Designing a minibinder against a Modestobacter DUF1905 protein

The target is a DUF1905 domain-containing protein from an unclassified Modestobacter.

Target sequence: MTTTSQPVDAAFSCVIAKDGAFPTYLELPGSAEVLGTRRAVRVAGTLDGHPFAATLMPSGRGPHWLPLKKALCAQIGKSEAGAPVQVHLAERAG

Starting binder: QDVHDEIIRILRDARANGESALVAFKRGLKKIVRRELRDEANDKELLSSFFKMHVKKYAGIVKKYQ

The two are predicted to dock like this:
């Protein structure tokens, strides 16, 4: 049963990943253990201190992916592969 | 219950039924991605991105079931 958001206080040091013609994204190391699931999780928090909300996507047996749409890249001022991004998750649903 | 286990089950069932693993994988993955995105599933760019990322990640595994 999905209800209101739950507090989370999780931080990840990520780098922007680019996979040819596919979207840019962040890989959140250890997120499956932190979140206790390998299903999609809707989250809110900050990217380099800038507020965001998104659905974290499962990557099979690995960590979750955070797709970086153009608007998010513009908001944080970064879009190049290898650029560091500090992620803080403050809330989750699911 | 996770997405990985569901994908493996799809591939195993396709092999057992003589269906193309690639066809079954893509059909099943489309359903999985729509389900996982919930109310964001109408965002075609996001849906396409998530689908493509999984196709790339699972290409080697799918080949094993062909």
């Amino acid at each position: 049963m999905t209800t209101t958001s739950q507090p989370v206080d999780a931080a990840f040091s990520c780098v922007i990943a680019k996979d040819g013609a596919f979207p840019t994204y962040l890989e959140l190391p250890g997120s499956a253990e932190v979140l206790g699931t390998r299903r999609a999780v809707r989250v809110a928090g900050t990217l380099d201190g800038h507020p965001f909300a998104a659905t974290l996507m499962p990557s099979g047996r690995g960590p979750h992916w955070l797709p970086l749409k153009k608007a998010l890249c513009a908001q944080i001022g970064k879009s190049e592969a290898g650029a560091p991004v500090q992620v803080h998750l403050a809330e989750r649903a699911g | 219950q996770d997405v990985h286990d569901e994908i493996i089950r799809i591939l195993r069932d396709a092999r057992a039924n003589g269906e193309s693993a690639l066809v079954a994988f893509k059909r099943g993955l489309k359903k999985i991605v729509r389900r996982e995105l919930r109310d964001e599933a109408n965002d075609k760019e996001l849906l396409s991105s998530f689908f493509k990322m999984h196709v790339k990640k699972y290409a080697g595994i799918v080949k094993k079931y062909q």

Every structure here is generated by a model, and every effect on binding is predicted from those structures rather than measured.

1. Problem: Is binding to the target enhanced by the D39F swap? Solution: Yes, it is predicted to be enhanced. The binder's D39 sits in a loop with no steady target contact, whereas F39 lies against target R42. An aromatic ring suits the flat end of an arginine, which may explain the gain. Binder E40 and M53 also settle against target T55 and D19, respectively, although the salt bridges from binder D2 to target R61 and binder E40 to target R42 disappear. This design becomes the incumbent, the best so far and the base for further swaps.

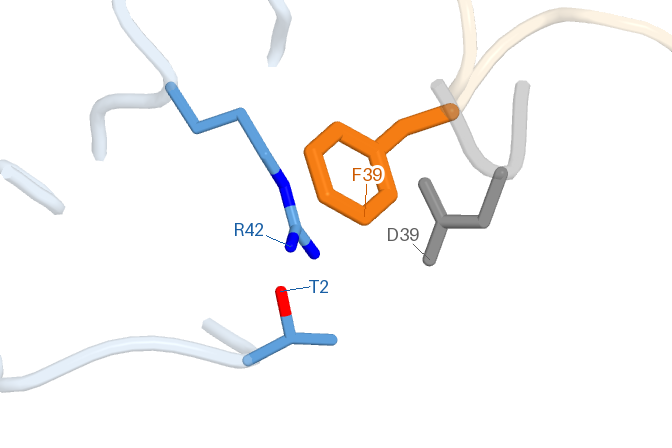
D39F beside target T2 and R42, with the old side chain gray, the new one orange and target residues blue, as in all close-ups. In every panel, a dashed line is a polar contact in that particular model; only those that persist from model to model count as bonds in the text.

2. Problem: Is the L37V+M53Y design worth pursuing for binding? Solution: No, it is predicted to bind far worse. In the incumbent, L37 in helix 2 rests on target M57, and M53 in helix 3 nestles among target D19, A21, F22, Y25 and W65. With both swapped, the binder cannot be placed reliably. A rigid tyrosine may fit poorly where methionine can bend, but the shorter valine could also be responsible.

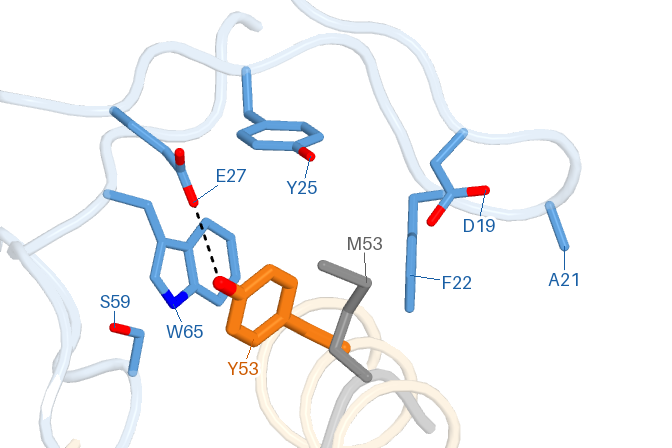
M53Y among target residues including D19, F22, Y25 and W65.

3. Problem: How does H54N stack up against the incumbent on binding? Solution: Behind it, by prediction. The binder's H54, in helix 3, hydrogen-bonds to the backbone of target P58 and lies against target S59 and W65. N54 only grazes W65, and binder M53 loses touch with target D19. Asparagine can form hydrogen bonds too, but it seems to lack the reach and ring surface that histidine offers here.

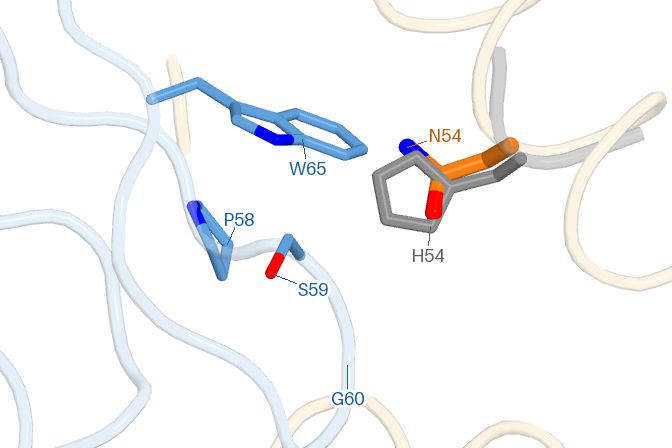
H54N with target P58, S59, G60 and W65.

4. Problem: After F39H+E40T, how well does this binder bind? Solution: Less well than before, the model predicts. H39 still meets target R42. Next door in the binder's loop, E40 rests on and hydrogen-bonds to target T55 and forms a salt bridge with target K69, while T40 merely brushes T55. Binder L37 and M53 also lose target M57 and D19, respectively. Threonine may be too short, though this pair does not separate the two effects.

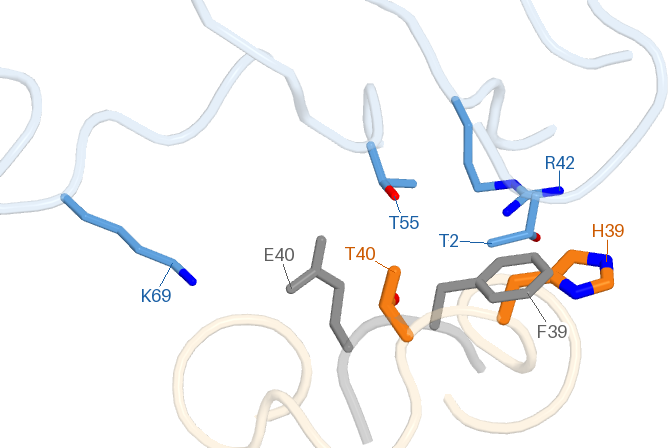
F39H+E40T with target T2, R42, T55 and K69.

5. Problem: What is your verdict on E36Y+F39M: a help, a hindrance, or neither for binding? Solution: A large predicted hindrance. The binder's E36, in helix 2, forms a salt bridge with target R39, hydrogen-bonds to the backbone of target A40, and lies against both and P58. The new design has no dependable modelled position. Losing the charge at 36 or the ring at 39 could each plausibly contribute.

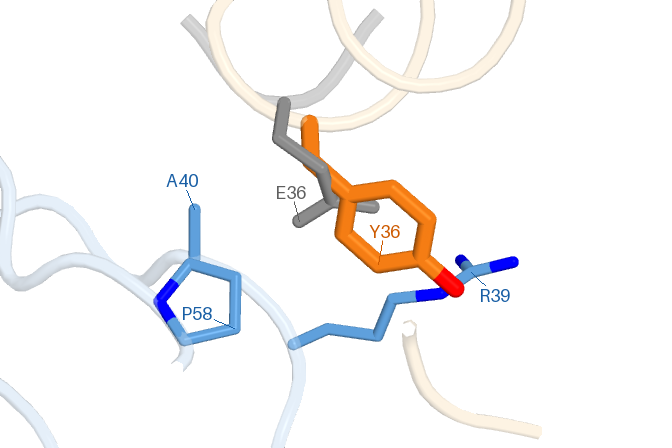
E36Y near target R39, A40 and P58, with the variant laid onto the earlier design's pose.

6. Problem: Does D2V enhance binding to the target? Solution: No, predicted binding is greatly diminished. D2, in the binder's opening loop, leans on target R38. V2 meets target R39 instead, and binder Q1 takes up the contact with R38. That small rearrangement hardly explains so large a drop. One possibility is that this arginine-rich patch favors a nearby negative charge, provided it is suitably placed.

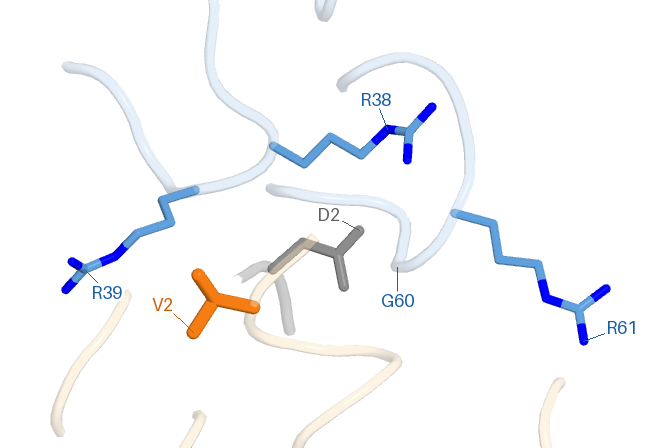
D2V with target R38, R39, G60 and R61.

7. Problem: Is S49F+F50M worth pursuing for binding? Solution: Yes, it is expected to bind better. In helix 3, the binder's small S49 touches target F22 and hydrogen-bonds to the backbone of target A21. F49 gives up that bond but spreads across target F22, P23, Y25, M57 and P67. Binder M50 keeps the contacts F50 has with target M57 and P58. Covering more of this hydrophobic surface is a likely benefit, although neither swap is tested alone. Both join D39F in the incumbent.

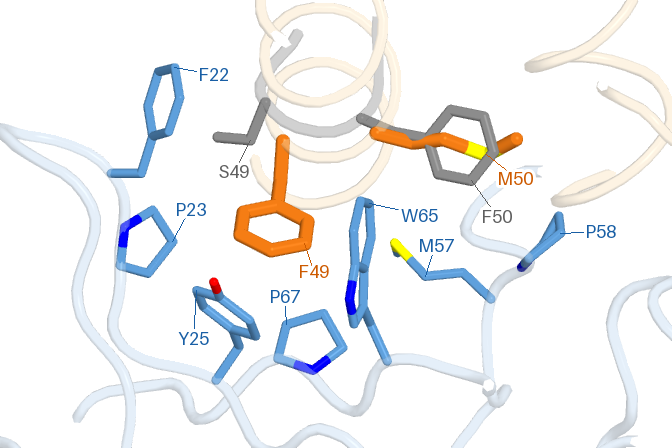
S49F+F50M with target F22, P23, Y25, M57, P58, W65 and P67.

8. Problem: Where does D5E+D43G stand against the incumbent on binding? Solution: Far behind it in the prediction. The binder's D5, in helix 1, forms a salt bridge with target R61, and its loop residue D43 forms another with target K69. E5 keeps the charge yet scarcely meets R61, and G43 has no lasting target contact. Either lost bridge could matter, and glycine may also loosen the loop. Keeping a charge does not guarantee keeping its partner.

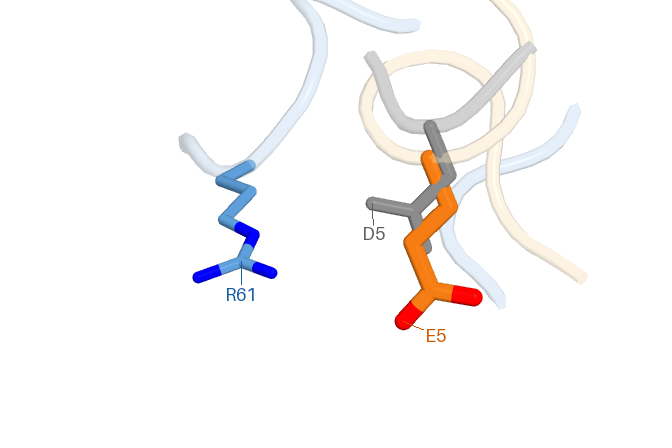
D5E beside target R61.

9. Problem: With V3T+L37V in place, how well does the binder bind? Solution: It is predicted to bind less well than before. In helix 1, T3 preserves the contact of V3 with target P58 and adds a hydrogen bond to the backbone of target G60. In helix 2, L37 reaches target T55 and M57, but V37 reaches only M57. Binder E40 and F49 also lose their packing against target T55 and M57, respectively. The extra bond apparently cannot make up for the looser fit.

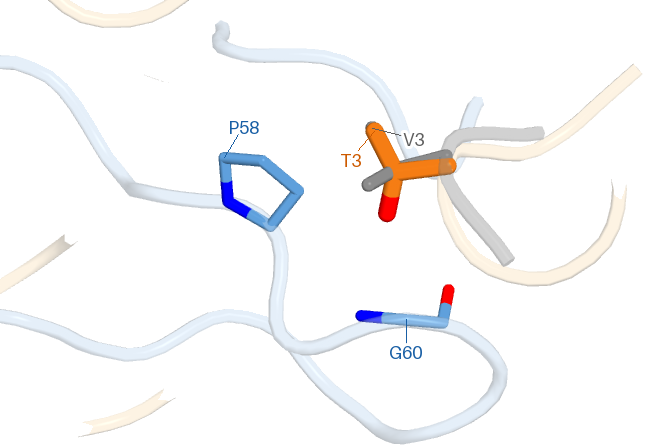
V3T with target P58 and G60.

10. Problem: Would you call D2E+R35Y a help, a hindrance, or neither? Solution: A hindrance to predicted binding. The binder's R35, in helix 2, sits close to the like charge of target R39. Y35 removes that pairing but finds no stable contact of its own. Meanwhile binder E2 gives up the hold D2 has on target R38 and only skims R39. With D2V in mind, the loss of aspartate is a reasonable suspect, though R35Y may contribute.

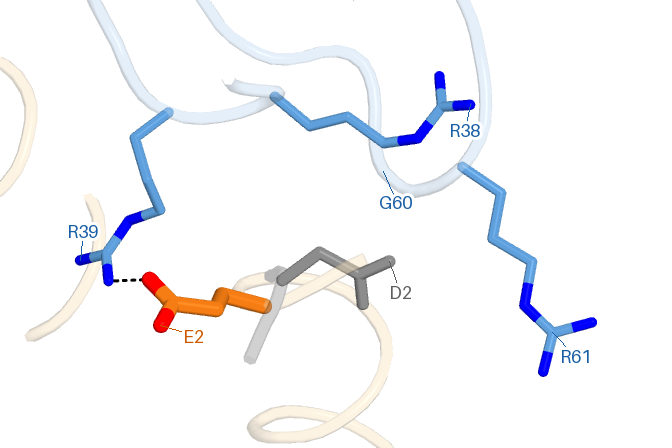
D2E with target R38, R39, G60 and R61.

11. Problem: Is binding enhanced in the F39E+M53Q design? Solution: No, it is predicted to fall sharply. Binder E39 loses the contact F39 makes with target R42, which pairs with binder E40 instead. Binder M53 touches target D19, F22, Y25 and W65, while Q53 retains only W65. Both swaps put polar groups where hydrophobic ones cover the target, so lost packing probably outweighs the regained salt bridge.

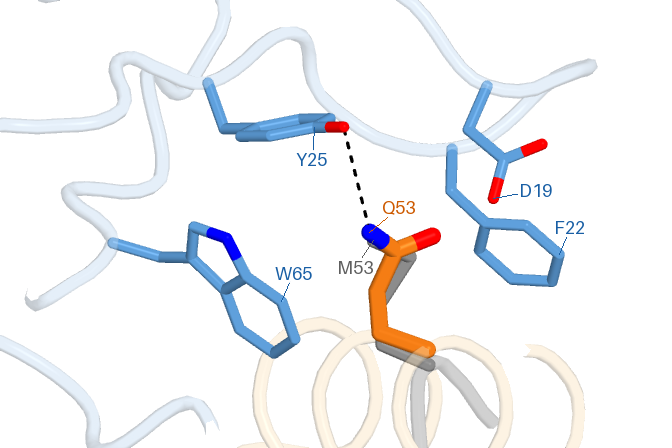
M53Q with target D19, F22, Y25 and W65.

12. Problem: Does E36V deserve pursuing for binding? Solution: No, its modelled binding is far worse. V36 still touches target P58, but it loses the salt bridge to target R39, the hydrogen bond to the backbone of target A40 and the packing against both. Nearby, binder F39 comes away from target R42. This single swap shows that position 36 matters in its own right, presumably because a carboxylate can satisfy a positive charge and a backbone donor together.

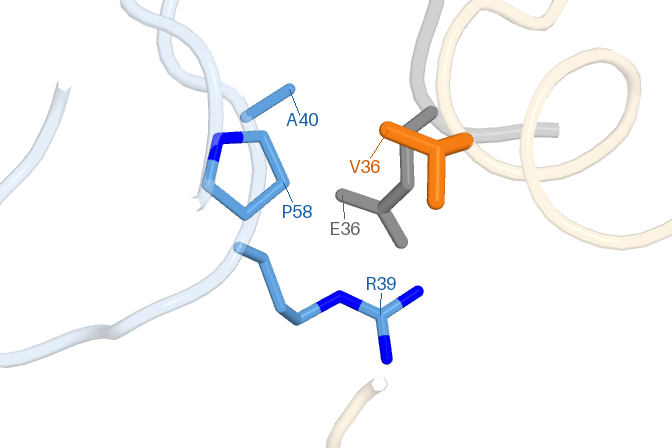
E36V with target R39, A40 and P58.

13. Problem: How does E40V+H54Q compare with the incumbent on binding? Solution: It is predicted to trail. Binder V40 cannot make the side-chain hydrogen bond that E40 makes with target T55, and hardly reaches that residue. Binder Q54 hydrogen-bonds to the backbone of target P58 and stays against S59, but lacks histidine's contact with target W65. These losses echo E40T and H54N, so both swaps may carry a cost.

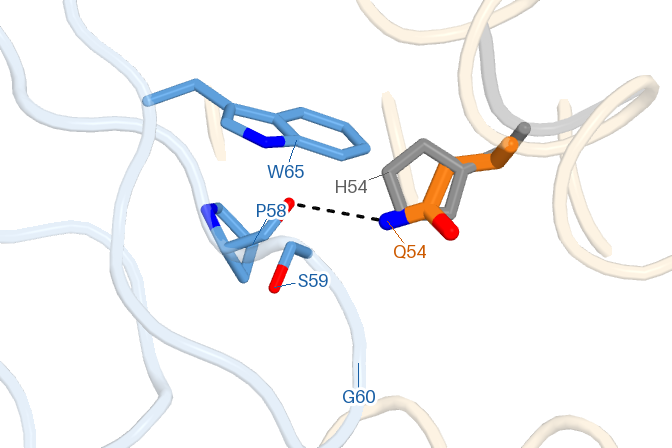
H54Q with target P58, S59, G60 and W65.

14. Problem: After I8M+Y58W, how well does this binder bind? Solution: Better than before, according to the prediction. Neither I8 nor M8, in helix 1, steadily touches the target, and W58 in helix 3 loses even the faint contact of Y58 with target G60. Elsewhere, binder D2 regains its salt bridge with target R61 and binder F49 reaches target W65, while binder K57 loses a hydrogen bond to the backbone of target S59. The swapped residues' own contacts do not explain the gain, which may come from a shift within the binder. Both swaps enter the incumbent.

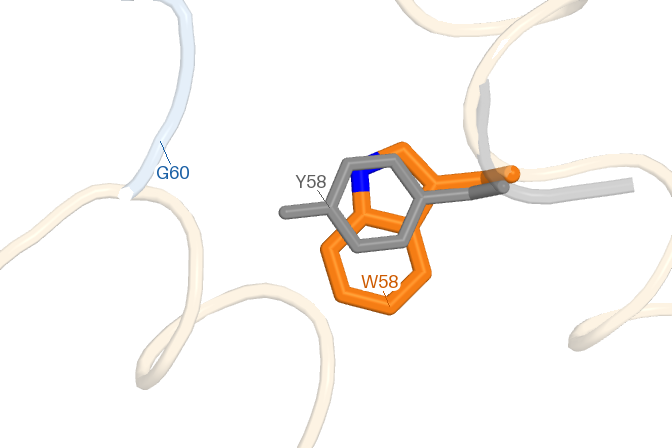
Y58W near target G60.

15. Problem: Is E40Q+F49M a help, a hindrance, or neither for binding? Solution: Neither, really, as predicted binding is about the same. Binder Q40 keeps the hydrogen bond to target T55 and also touches R42. Binder M49 covers much the same surface as F49, trading target W65 for P23. Some contacts elsewhere lapse, including that of binder L37 with target M57. Length and hydrogen bonding may count for more than charge at 40, and 49 may not need a ring, though opposing effects could cancel. The incumbent stays.

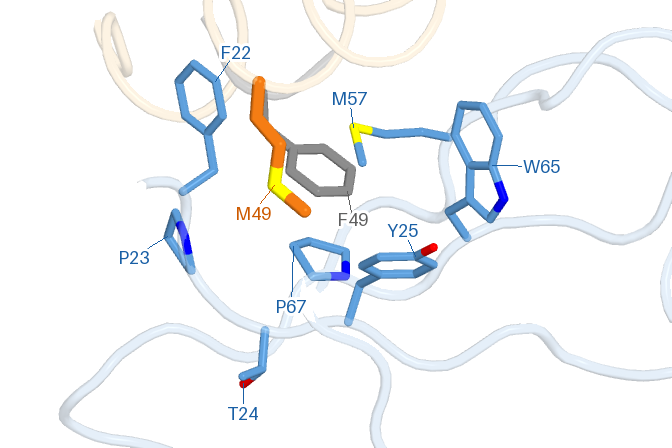
F49M among target residues including F22, P23, Y25, M57, W65 and P67.

16. Problem: Is binding to the target enhanced by E40Y? Solution: No, computed binding is much diminished. Like E40, binder Y40 rests on and hydrogen-bonds to target T55, and it adds a bond to that residue's backbone. Binder K57 also regains its bond to the backbone of target S59. These contacts do not account for the result. The bulky ring might strain the loop, but that is a guess.

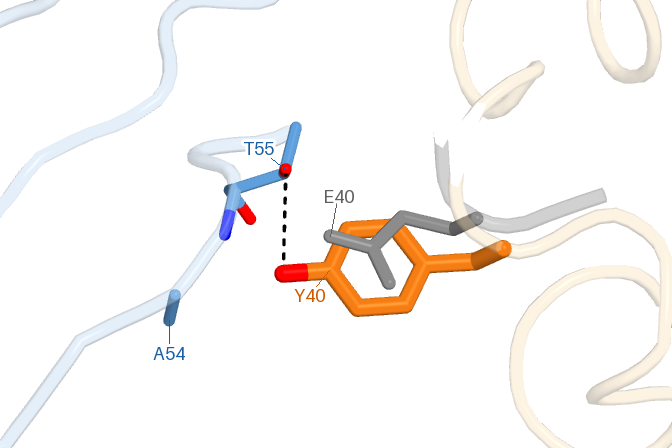
E40Y with target A54 and T55.

17. Problem: Is the V3Q+D5Q design worth pursuing? Solution: No, it is expected to bind much worse. The binder's V3 sits against target P58, while Q3 only brushes G60. Neutral Q5 loses the salt bridge that D5 makes with target R61. Binder D2 and H4 also lose their packing against target R38 and G60, respectively. The start of helix 1 appears to lose its grip, and gains elsewhere, such as binder M50 meeting target W65, do not compensate.

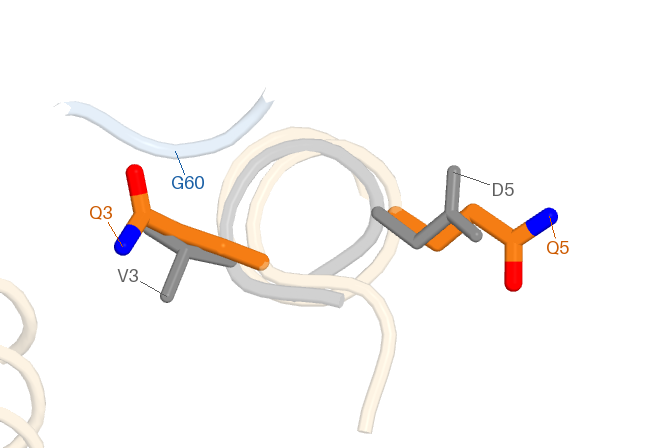
V3Q+D5Q near target G60, with the old binder laid onto the new pose.

18. Problem: How does F49Y+M53Q stack up against the incumbent? Solution: Far behind it in predicted binding. The binder's F49 and M53 both press against target Y25 and W65, with F49 extending to target F22, M57 and P67. The new design yields no trustworthy arrangement, so its contacts cannot be read. A hydroxyl and an amide may be costly to bury on this hydrophobic surface. M53Q also features in design 11, but neither case isolates it.

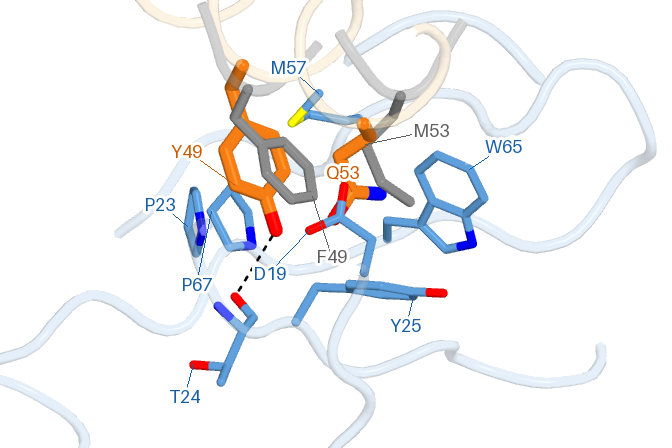
F49Y+M53Q among target residues including Y25, M57, W65 and P67.

19. Problem: After E36K, how well does this binder bind? Solution: Far less well than before, the model predicts. The swap reverses the charge of the binder residue that pairs with target R39 and accepts a hydrogen bond from the backbone of target A40. No reliable placement emerges. Lysine would probably be repelled by R39 and cannot accept that bond, and E36V suggests that simply losing the carboxylate is already costly.

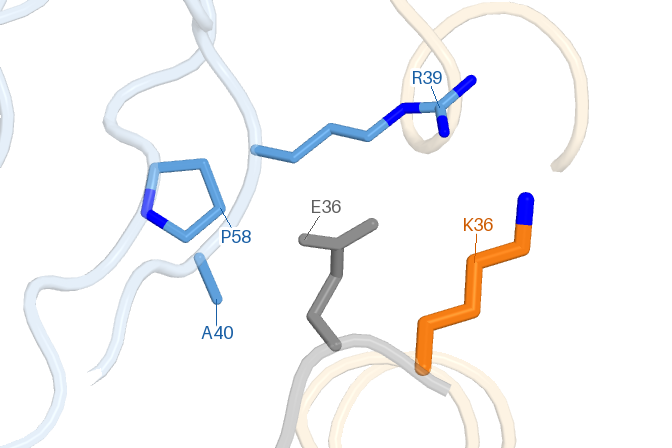
E36K with target R39, A40 and P58.

The best design overall is design 14, carrying I8M+D39F+S49F+F50M+Y58W. It is predicted to bind far better than the starting binder, and its interface is modelled with confidence.

Final binder: QDVHDEIMRILRDARANGESALVAFKRGLKKIVRRELRFEANDKELLSFMFKMHVKKWAGIVKKYQ

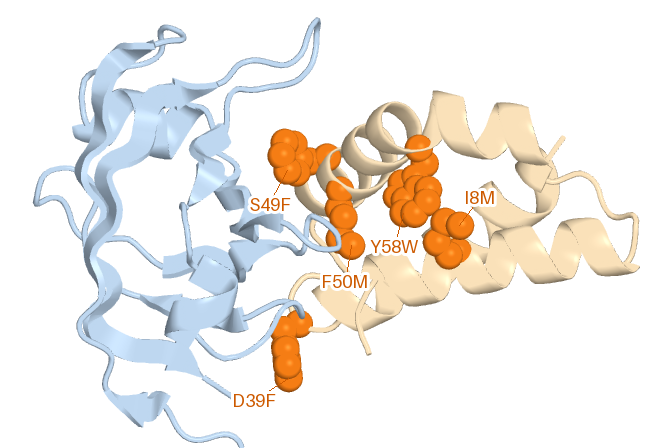
The whole final complex, with the target pale blue, the binder pale orange and side chains that differ from the start shown as orange spheres.

The predictions favor a binder that covers the target's hydrophobic surface around F22, Y25, M57, P58, W65 and P67 with sizeable nonpolar side chains. Binder L37, L46, F49, M50 and M53 do this, with V3 also resting on target P58. Methionine at 49 appears tolerable alongside E40Q. Rings are favored at binder 39, where phenylalanine meets target R42, and at 54, where histidine reaches both target W65 and the P58 backbone. Binder M8 and W58 are favored as a pair, without steady target contact.

Around that surface, the predictions favor precisely placed acids: binder E36 against target R39 and A40, D2 and D5 by target R38 and R61, and D43 by target K69. Single swaps support E36 and D2, while the evidence for D5 and D43 comes from paired swaps. Binder position 40 seems to suit glutamate or glutamine hydrogen-bonding to target T55. The changes to avoid, on these predictions, are removing or reversing the charge at 36, replacing the aspartates even with glutamate, shortening 37 or 40, putting tyrosine at 40, and adding polar groups at 3, 49 or 53, bearing in mind that many of these are tested only in combination.